Mutating a minibinder against a UspA domain-containing protein

The target is an archaeal UspA domain-containing protein with the sequence: MTRYEILVATDGSDYAKKAEIAGMKITKSYNIRMAAIYVAVGRKDSEREELVAKGEEVLNHVVETGAQMGVDVQKILVGVSMQRMPKMGALADTVARAILDAAEKYKVHTIVLGGRGESEINPELGNVAEAVVRKAKCTVLVAR

The starting minibinder has the sequence: MKLKKIKMNKKDPEKLNKLREELKEQGHFVVLELSESGDLIYYIVNGKVVFAWNIDTDEWYEAI

A model of the two together, with the target as the first chain:
Amino acid sequence: MTRYEILVATDGSDYAKKAEIAGMKITKSYNIRMAAIYVAVGRKDSEREELVAKGEEVLNHVVETGAQMGVDVQKILVGVSMQRMPKMGALADTVARAILDAAEKYKVHTIVLGGRGESEINPELGNVAEAVVRKAKCTVLVAR
Amino acid sequence: MKLKKIKMNKKDPEKLNKLREELKEQGHFVVLELSESGDLIYYIVNGKVVFAWNIDTDEWYEAI
């Protein structure tokens, strides 16, 4: 079974960039293994396919940044289909569940994520981050 | 907040998680937060900053 000590959750936002860099620094400092996860949620297969393509682009950028820092980042892209456009809270719970499931699958020691998402204005930040902090069984680092 | 530089034992690849696990075993709720500047990681224990770690310098601090 493949394992990653560091799992960075990203949506490609500027807030997520801080989390990506922090994860890379920890990974390099301790010479451990890192993955980055993007969760694509959509109502229809076509909407999900567009978000998957965006997710690949986001994750490729993370891999490129990692390589510049001497860190090998593995990509994890998770697609989730939903029948209805979820309310913000339900969307955040869905994203958090995917992140937490990946963390359990890969025996992750530390989840790193931005305190806010691309579409969130403030201050309530991160419904995803809040759900992950509340439910994670491993260490959670929040980048604000 | 006031921070006092402290010595921590040297490089343990799992130090980040080990310290959290020790605090959790003592019954504390622990979350880590990156400072706004991006160069400090705060250990938030029961809602209060207790330790800070500078990733770039590997220096550790204790809240006073």
């Amino acid at each position: 079974m493949t394992r990653y000590e560091i799992l960075v959750a990203t949506d490609g936002s500027d807030y997520a960039k801080k989390a990506e860099i922090a994860g890379m620094k920890i990974t390099k400092s301790y010479n451990i293994r890192m993955a980055a996860i993007y969760v694509a949620v959509g109502r229809k297969d076509s909407e999900r396919e567009e978000l998957v393509a965006k997710g690949e682009e986001v994750l490729n950028h993370v891999v490129e940044t990692g390589a510049q820092m001497g860190v090998d980042v593995q990509k994890i892209l998770v697609g989730v289909s939903m029948q209805r456009m979820p309310k913000m809270g339900a969307l955040a719970d869905t994203v958090a569940r995917a992140i937490l499931d990946a963390a359990e699958k890969y025996k992750v020691h530390t989840i790193v994520l931005g305190g806010r998402g691309e579409s969130e204005i403030n201050p309530e930040l991160g419904n995803v981050a809040e759900a992950v902090v509340r439910k994670a069984k491993c260490t959670v680092l929040v980048a604000r | 907040m006031k921070l006092k530089k402290i010595k921590m034992n040297k490089k343990d690849p799992e130090k980040l998680n080990k310290l959290r696990e020790e605090l959790k075993e003592q019954g504390h709720f622990v979350v880590l937060e990156l400072s706004e500047s991006g160069d400090l990681i705060y250990y938030i224990v029961n809602g209060k900053v207790v330790f800070a770690w500078n990733i770039d310098t590997d220096e550790w601090y204790e809240a006073i």

Each target–binder complex is modelled, and every binding outcome is a prediction from those models rather than a measurement.

The first trial, K11T+L32Y, is predicted to impair binding severely. In the starting binder, Lys11 makes no lasting contact, whereas Leu32 lies against target Thr139 and Leu141 and pairs its backbone with target Val140 and Val142. The variant cannot be placed reliably on the target. A bulky tyrosine may crowd the paired strands, although the two mutations are not tested separately.

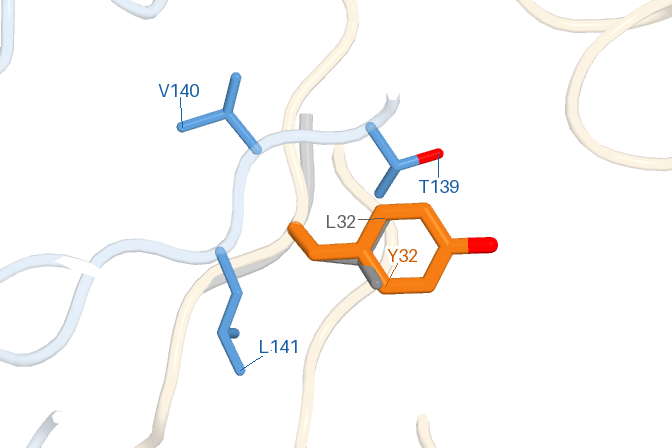
L32Y beside target Thr139, Val140 and Leu141, with the old side chain gray, the new one orange and target residues blue. These views use one predicted model apiece and draw its polar contacts as dashes; only those that persist from model to model count as bonds in the text.

With R20Y+E33D, also made from the starting design, predicted affinity falls. Binder Arg20 had hydrogen-bonded to the backbone of target Lys137 and Cys138, and Glu33 had formed a salt bridge with target Arg144. No dependable complex emerges, but tyrosine may be a poor substitute for arginine's hydrogen-bond donors, and aspartate may lack glutamate's reach.

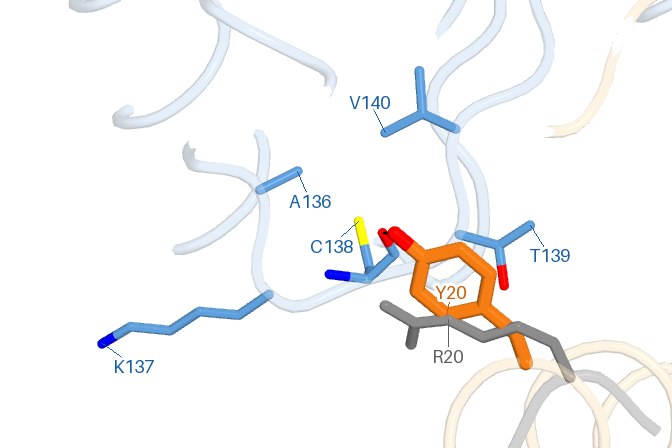
R20Y beside the target stretch from Ala136 to Val140.

L34F makes a far poorer predicted binder. Leu34, on the binder's second strand, fits against target Lys18, Ala22 and Ala143 while its backbone bonds to target Val142. The variant's placement is uncertain, but this junction of helix and strand plausibly has too little room for a rigid aromatic ring.

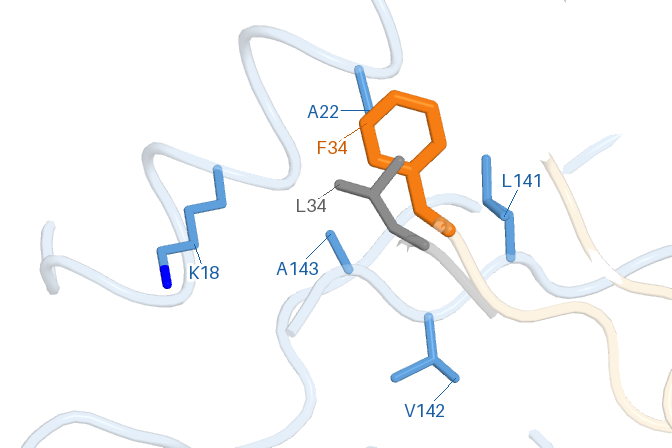
L34F among target Lys18, Ala22, Val142 and Ala143.

E33K+I55L is predicted to bind worse. Binder Lys33 cannot keep the salt bridge to target Arg144 and only grazes the neighboring strand, while binder Val31 loses target Val133. Leu55 extends its loop's contact from target Lys25 to Ala22 and Ile26. The charge reversal may outweigh any benefit of that wider packing.

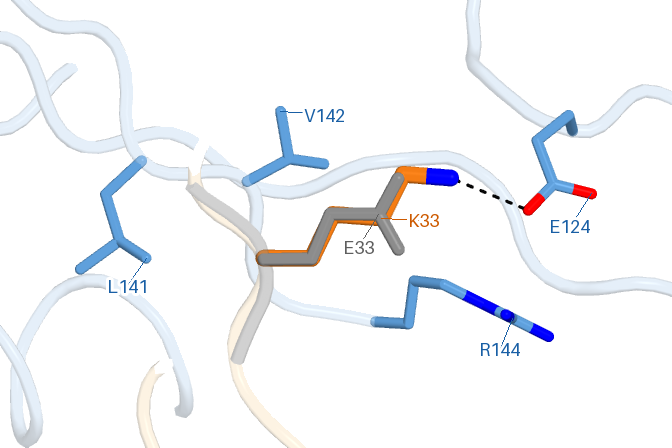
E33K with target Glu124, Leu141, Val142 and Arg144.

E21N is predicted to improve binding, and it replaces the starting design as the current lead. Position 21 lies in the binder's helix, where neither the charged glutamate nor the shorter, neutral asparagine holds a steady contact with the target. The contacts do not explain the gain.

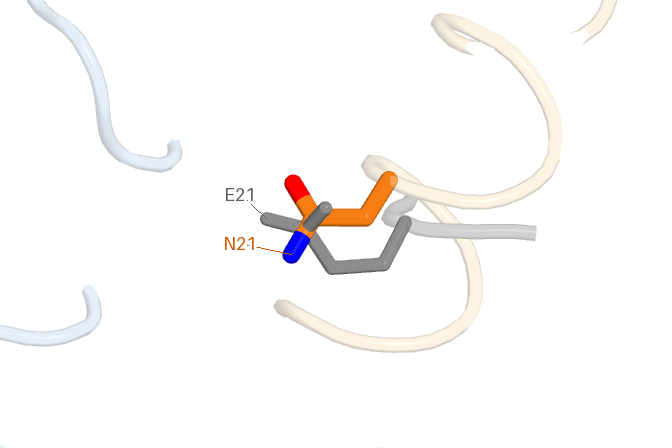
E21N, with no target residue near enough to be drawn.

When K15E+E22K is added, predicted affinity rises sharply. Neither helix position engages the target steadily before or after. Elsewhere, binder Lys10 gains hydrogen bonds to target Ser29 and rests against Tyr30, while binder Trp53 leaves target Ile26 and Tyr30, and binder Arg20 gives up its bond to target Cys138. The rearranged charges may help position the helix and the loop before it, though neither mutation can be credited alone. The current lead now carries K15E+E21N+E22K.

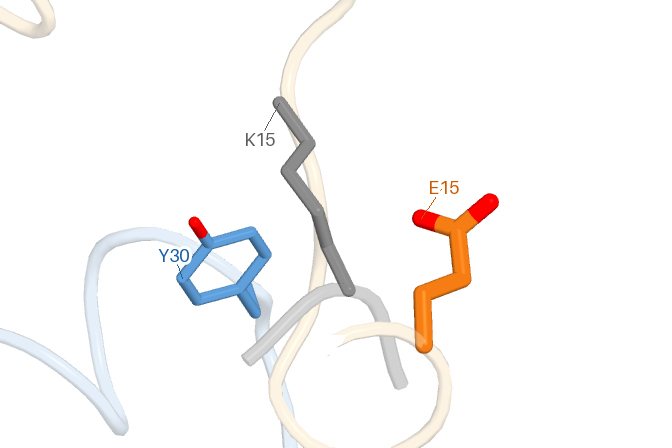
K15E with target Tyr30.

On this new lead, N17H is predicted to bind much worse. Asn17 of the binder's helix nestles against target His109 and Cys138 and hydrogen-bonds to both the backbone and side chain of target Thr139. Histidine keeps the packing but bonds to the backbone of His109 instead, and the bonds from binder Lys10 to target Ser29 disappear. The ring apparently cannot reproduce the small amide's geometry.

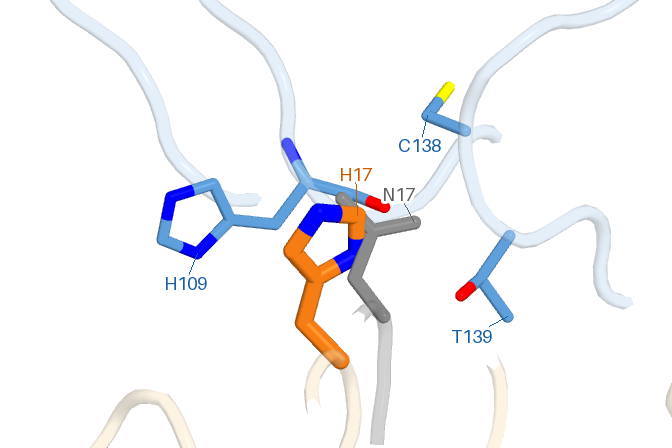
N17H beside target His109, Cys138 and Thr139.

Predicted affinity drops steeply with P13S+E36L. Pro13, at the start of the binder's helix, sits against a hydrophobic patch of target Ile6, Tyr30 and Ile32, which serine trades for a hydrogen bond to target His109. Binder loop residue 36 merely brushes target Lys18 before and Arg144 after. Lost proline packing is therefore the likelier cause, though it is not isolated.

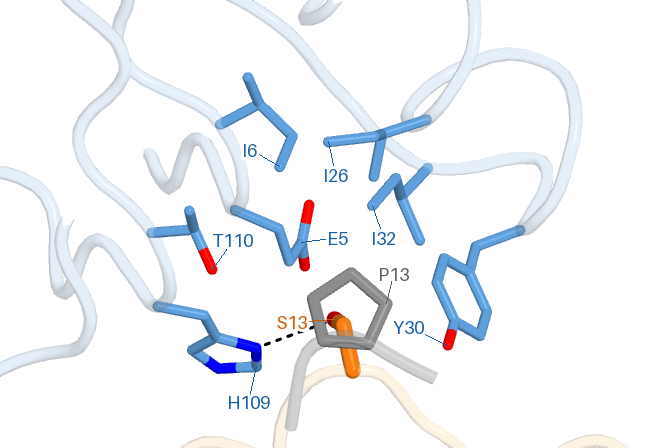
P13S amid target residues including Ile6, Tyr30, Ile32 and His109.

N17D is predicted to impair binding greatly. Aspartate matches asparagine in size and still bonds to target Thr139, but it no longer packs against target His109 and Cys138, and binder Lys10 lets go of target Ser29. A charge may be costly to bury here, and aspartate's side chain cannot donate hydrogen bonds as the amide does.

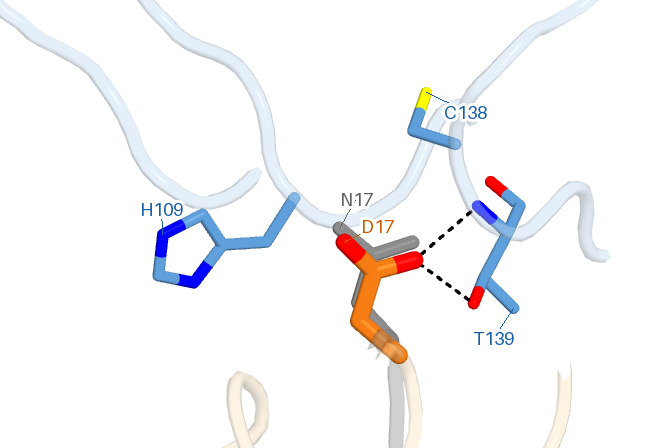
N17D with target His109, Cys138 and Thr139.

D12M yields a poorer predicted binder. Aspartate and methionine both lean on target Tyr30 from this binder loop, but the adjacent Pro13 loses contact with target Ile6. Aspartate often caps the start of a helix, so replacing it may disturb how the proline is presented.

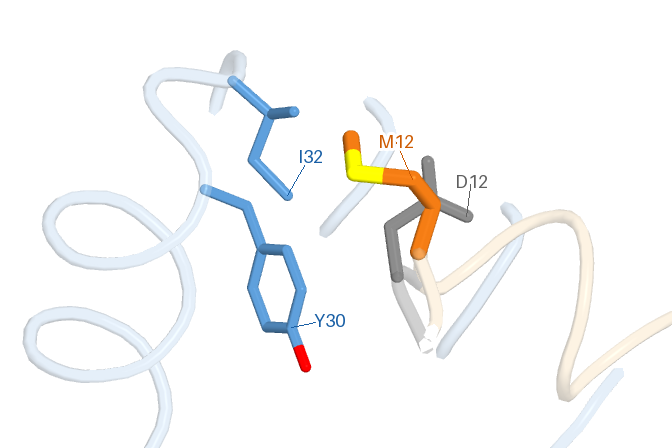
D12M near target Tyr30 and Ile32.

With R20L+E33D, predicted affinity decreases. In the current lead, Arg20 bonds to the backbone of target Ala136 and Lys137, whereas leucine offers only packing against target Thr139. The shorter Asp33 forms no salt bridge to target Arg144. Binder Asn21 and Lys24 find new hydrogen bonds to the target backbone, but these seem insufficient to offset the losses, which include the contacts of binder Lys10.

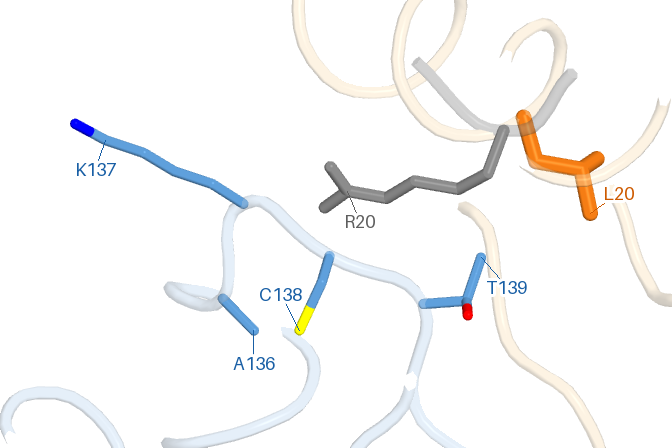
R20L beside target Ala136, Lys137, Cys138 and Thr139.

N17R is a much poorer predicted binder than the current lead. Arginine touches target His109 but loses asparagine's packing against Cys138 and its hydrogen bonds to Thr139. Binder Lys10 and Lys11 also lose their bonds to target Ser29 and Tyr30. The long, charged side chain probably cannot fit where the compact amide does.

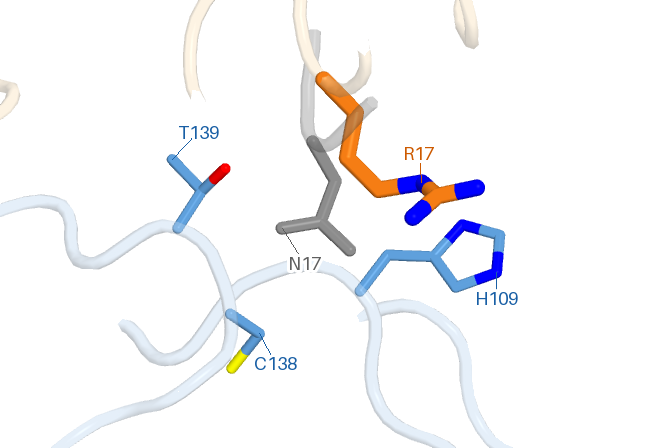
N17R near target His109, Cys138 and Thr139.

L32E+L34W is predicted to bind far worse. Both leucines supply nonpolar packing where the binder's strand pairs with the target's, and without them no trustworthy arrangement is found. A charge beside target Leu141 and a large indole beside target Ala22 could each be responsible.

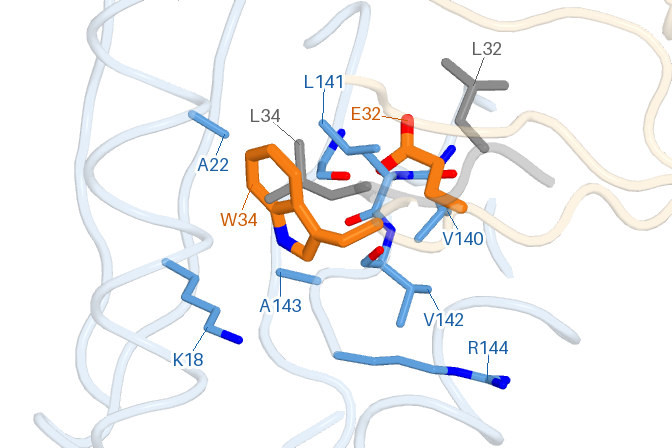
L32E+L34W laid onto the current lead's pose, with target residues including Lys18, Ala22, Leu141 and Ala143.

For D12G+L32T, predicted affinity falls a long way. Binder Gly12 scarcely reaches target Tyr30. Binder Thr32 still meets target Leu141, but loses the packing against Thr139 and the backbone bond to Val140, while binder Phe29 parts from target Val133. A looser loop and weaker strand pairing may both contribute.

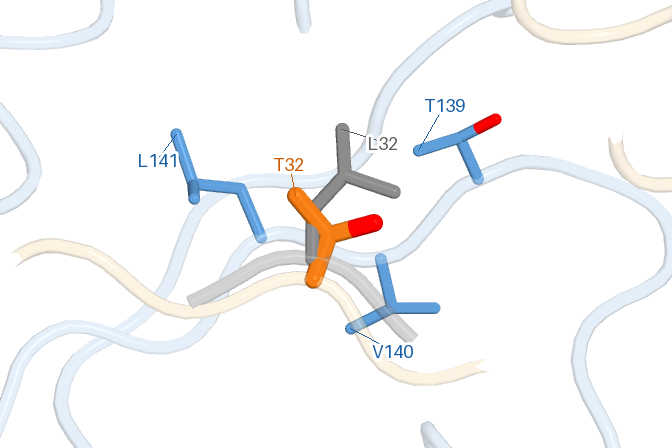
L32T beside target Thr139, Val140 and Leu141.

L32A alone is predicted to impair binding. Alanine preserves the backbone bonds to target Val140 and Val142 and the contact with Leu141, but no longer reaches Thr139. Binder Pro13 also shifts from target Ile6 and Ile32 toward His109. Leucine's volume thus seems to help seat the binder in a way that backbone pairing alone does not.

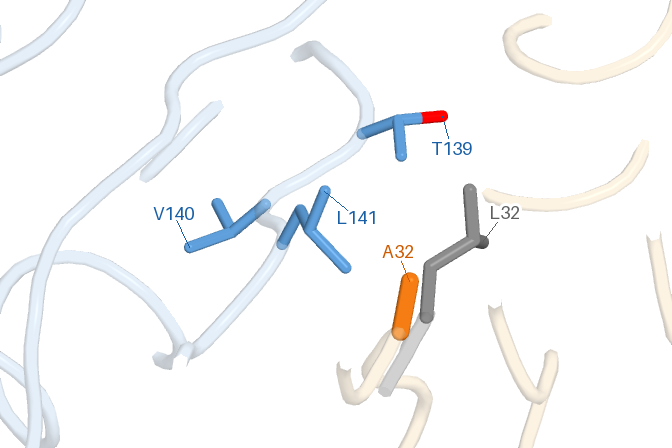
L32A with target Thr139, Val140 and Leu141.

K24F leaves predicted affinity about the same and is not carried forward. Lys24, in the binder's helix, only skims target Arg134 and Ala136, and phenylalanine finds no lasting partner. There appears to be little to lose at this peripheral site, and nothing for the ring to gain.

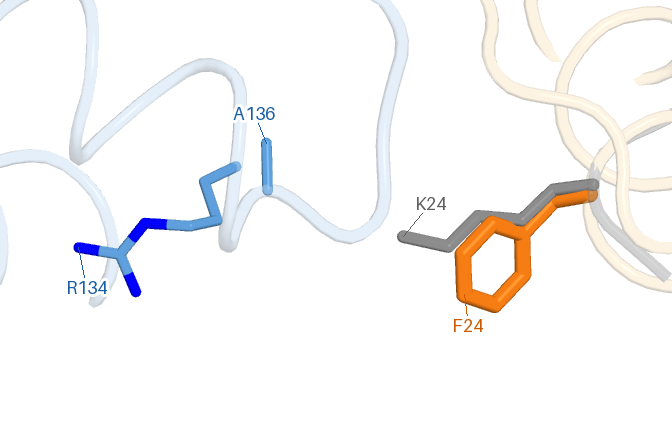
K24F near target Arg134 and Ala136.

N17Q+N21Y gives a far poorer predicted binder. Binder Gln17 retains an amide and a bond to the side chain of target Thr139, but bonds to the backbone of His109 instead of Thr139 and leaves Cys138. Binder Tyr21 loses asparagine's faint contact with target Lys137. Glutamine's extra carbon may misplace the amide, although the tyrosine could also account for the decline.

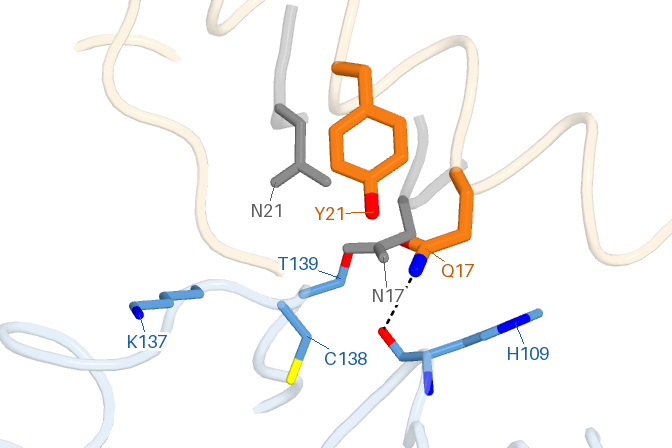
N17Q+N21Y with target His109, Lys137, Cys138 and Thr139.

Predicted affinity decreases greatly with L32R. Arginine keeps leucine's packing partners, target Thr139 and Leu141, as well as the backbone pairing, so the local contacts do not explain the loss. Binder Pro13, however, slips away from target Ile6 and Ile32. That shift and the cost of partly burying a charge are possible causes.

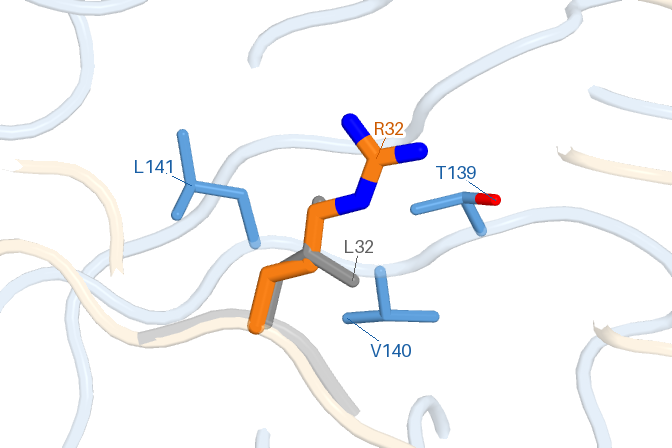
L32R beside target Thr139, Val140 and Leu141.

N21H is predicted to bind much worse. Histidine gives up only a glancing contact with target Lys137, while binder Arg20 gains a bond to the backbone of target Cys138 and binder Glu33 gains packing against target Arg144. These modest changes leave so large an effect unexplained.

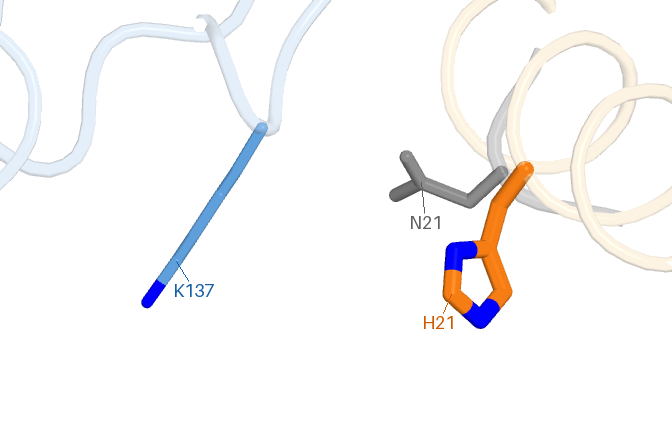
N21H near target Lys137.

The best design overall carries K15E+E21N+E22K and is predicted to bind far better than the starting design. Its sequence is: MKLKKIKMNKKDPEELNKLRNKLKEQGHFVVLELSESGDLIYYIVNGKVVFAWNIDTDEWYEAI

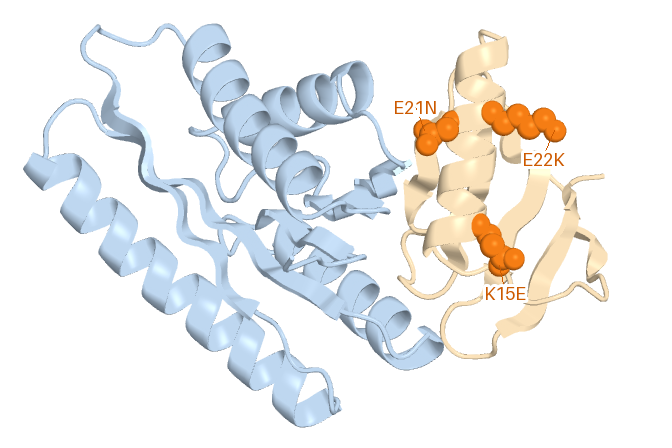
The final complex, with the target pale blue, the binder pale orange and the side chains of K15E+E21N+E22K as orange spheres.

Against this target, the predictions favor a binder strand that pairs with target Val140 and Val142 and presents medium-sized aliphatic side chains, here Leu32 and Leu34. Between them, Glu33 has the charge and length to reach target Arg144. On the binder's helix, they favor Pro13 against the hydrophobic patch around target Tyr30, preceded by Asp12, then the small neutral amide of Asn17 at target Thr139, and Arg20 donating hydrogen bonds to the backbone around target Lys137. Support for Pro13, Arg20 and Glu33 comes only from paired mutations.

The predictions argue against shrinking or charging binder position 32, placing an aromatic ring at 34, or putting a larger or charged residue at 17. Positions with little direct contact also matter: the predicted gains come from asparagine at 21, where histidine is strongly disfavored, and from Glu15 and Lys22 together, with the residues that carry the interface left unchanged.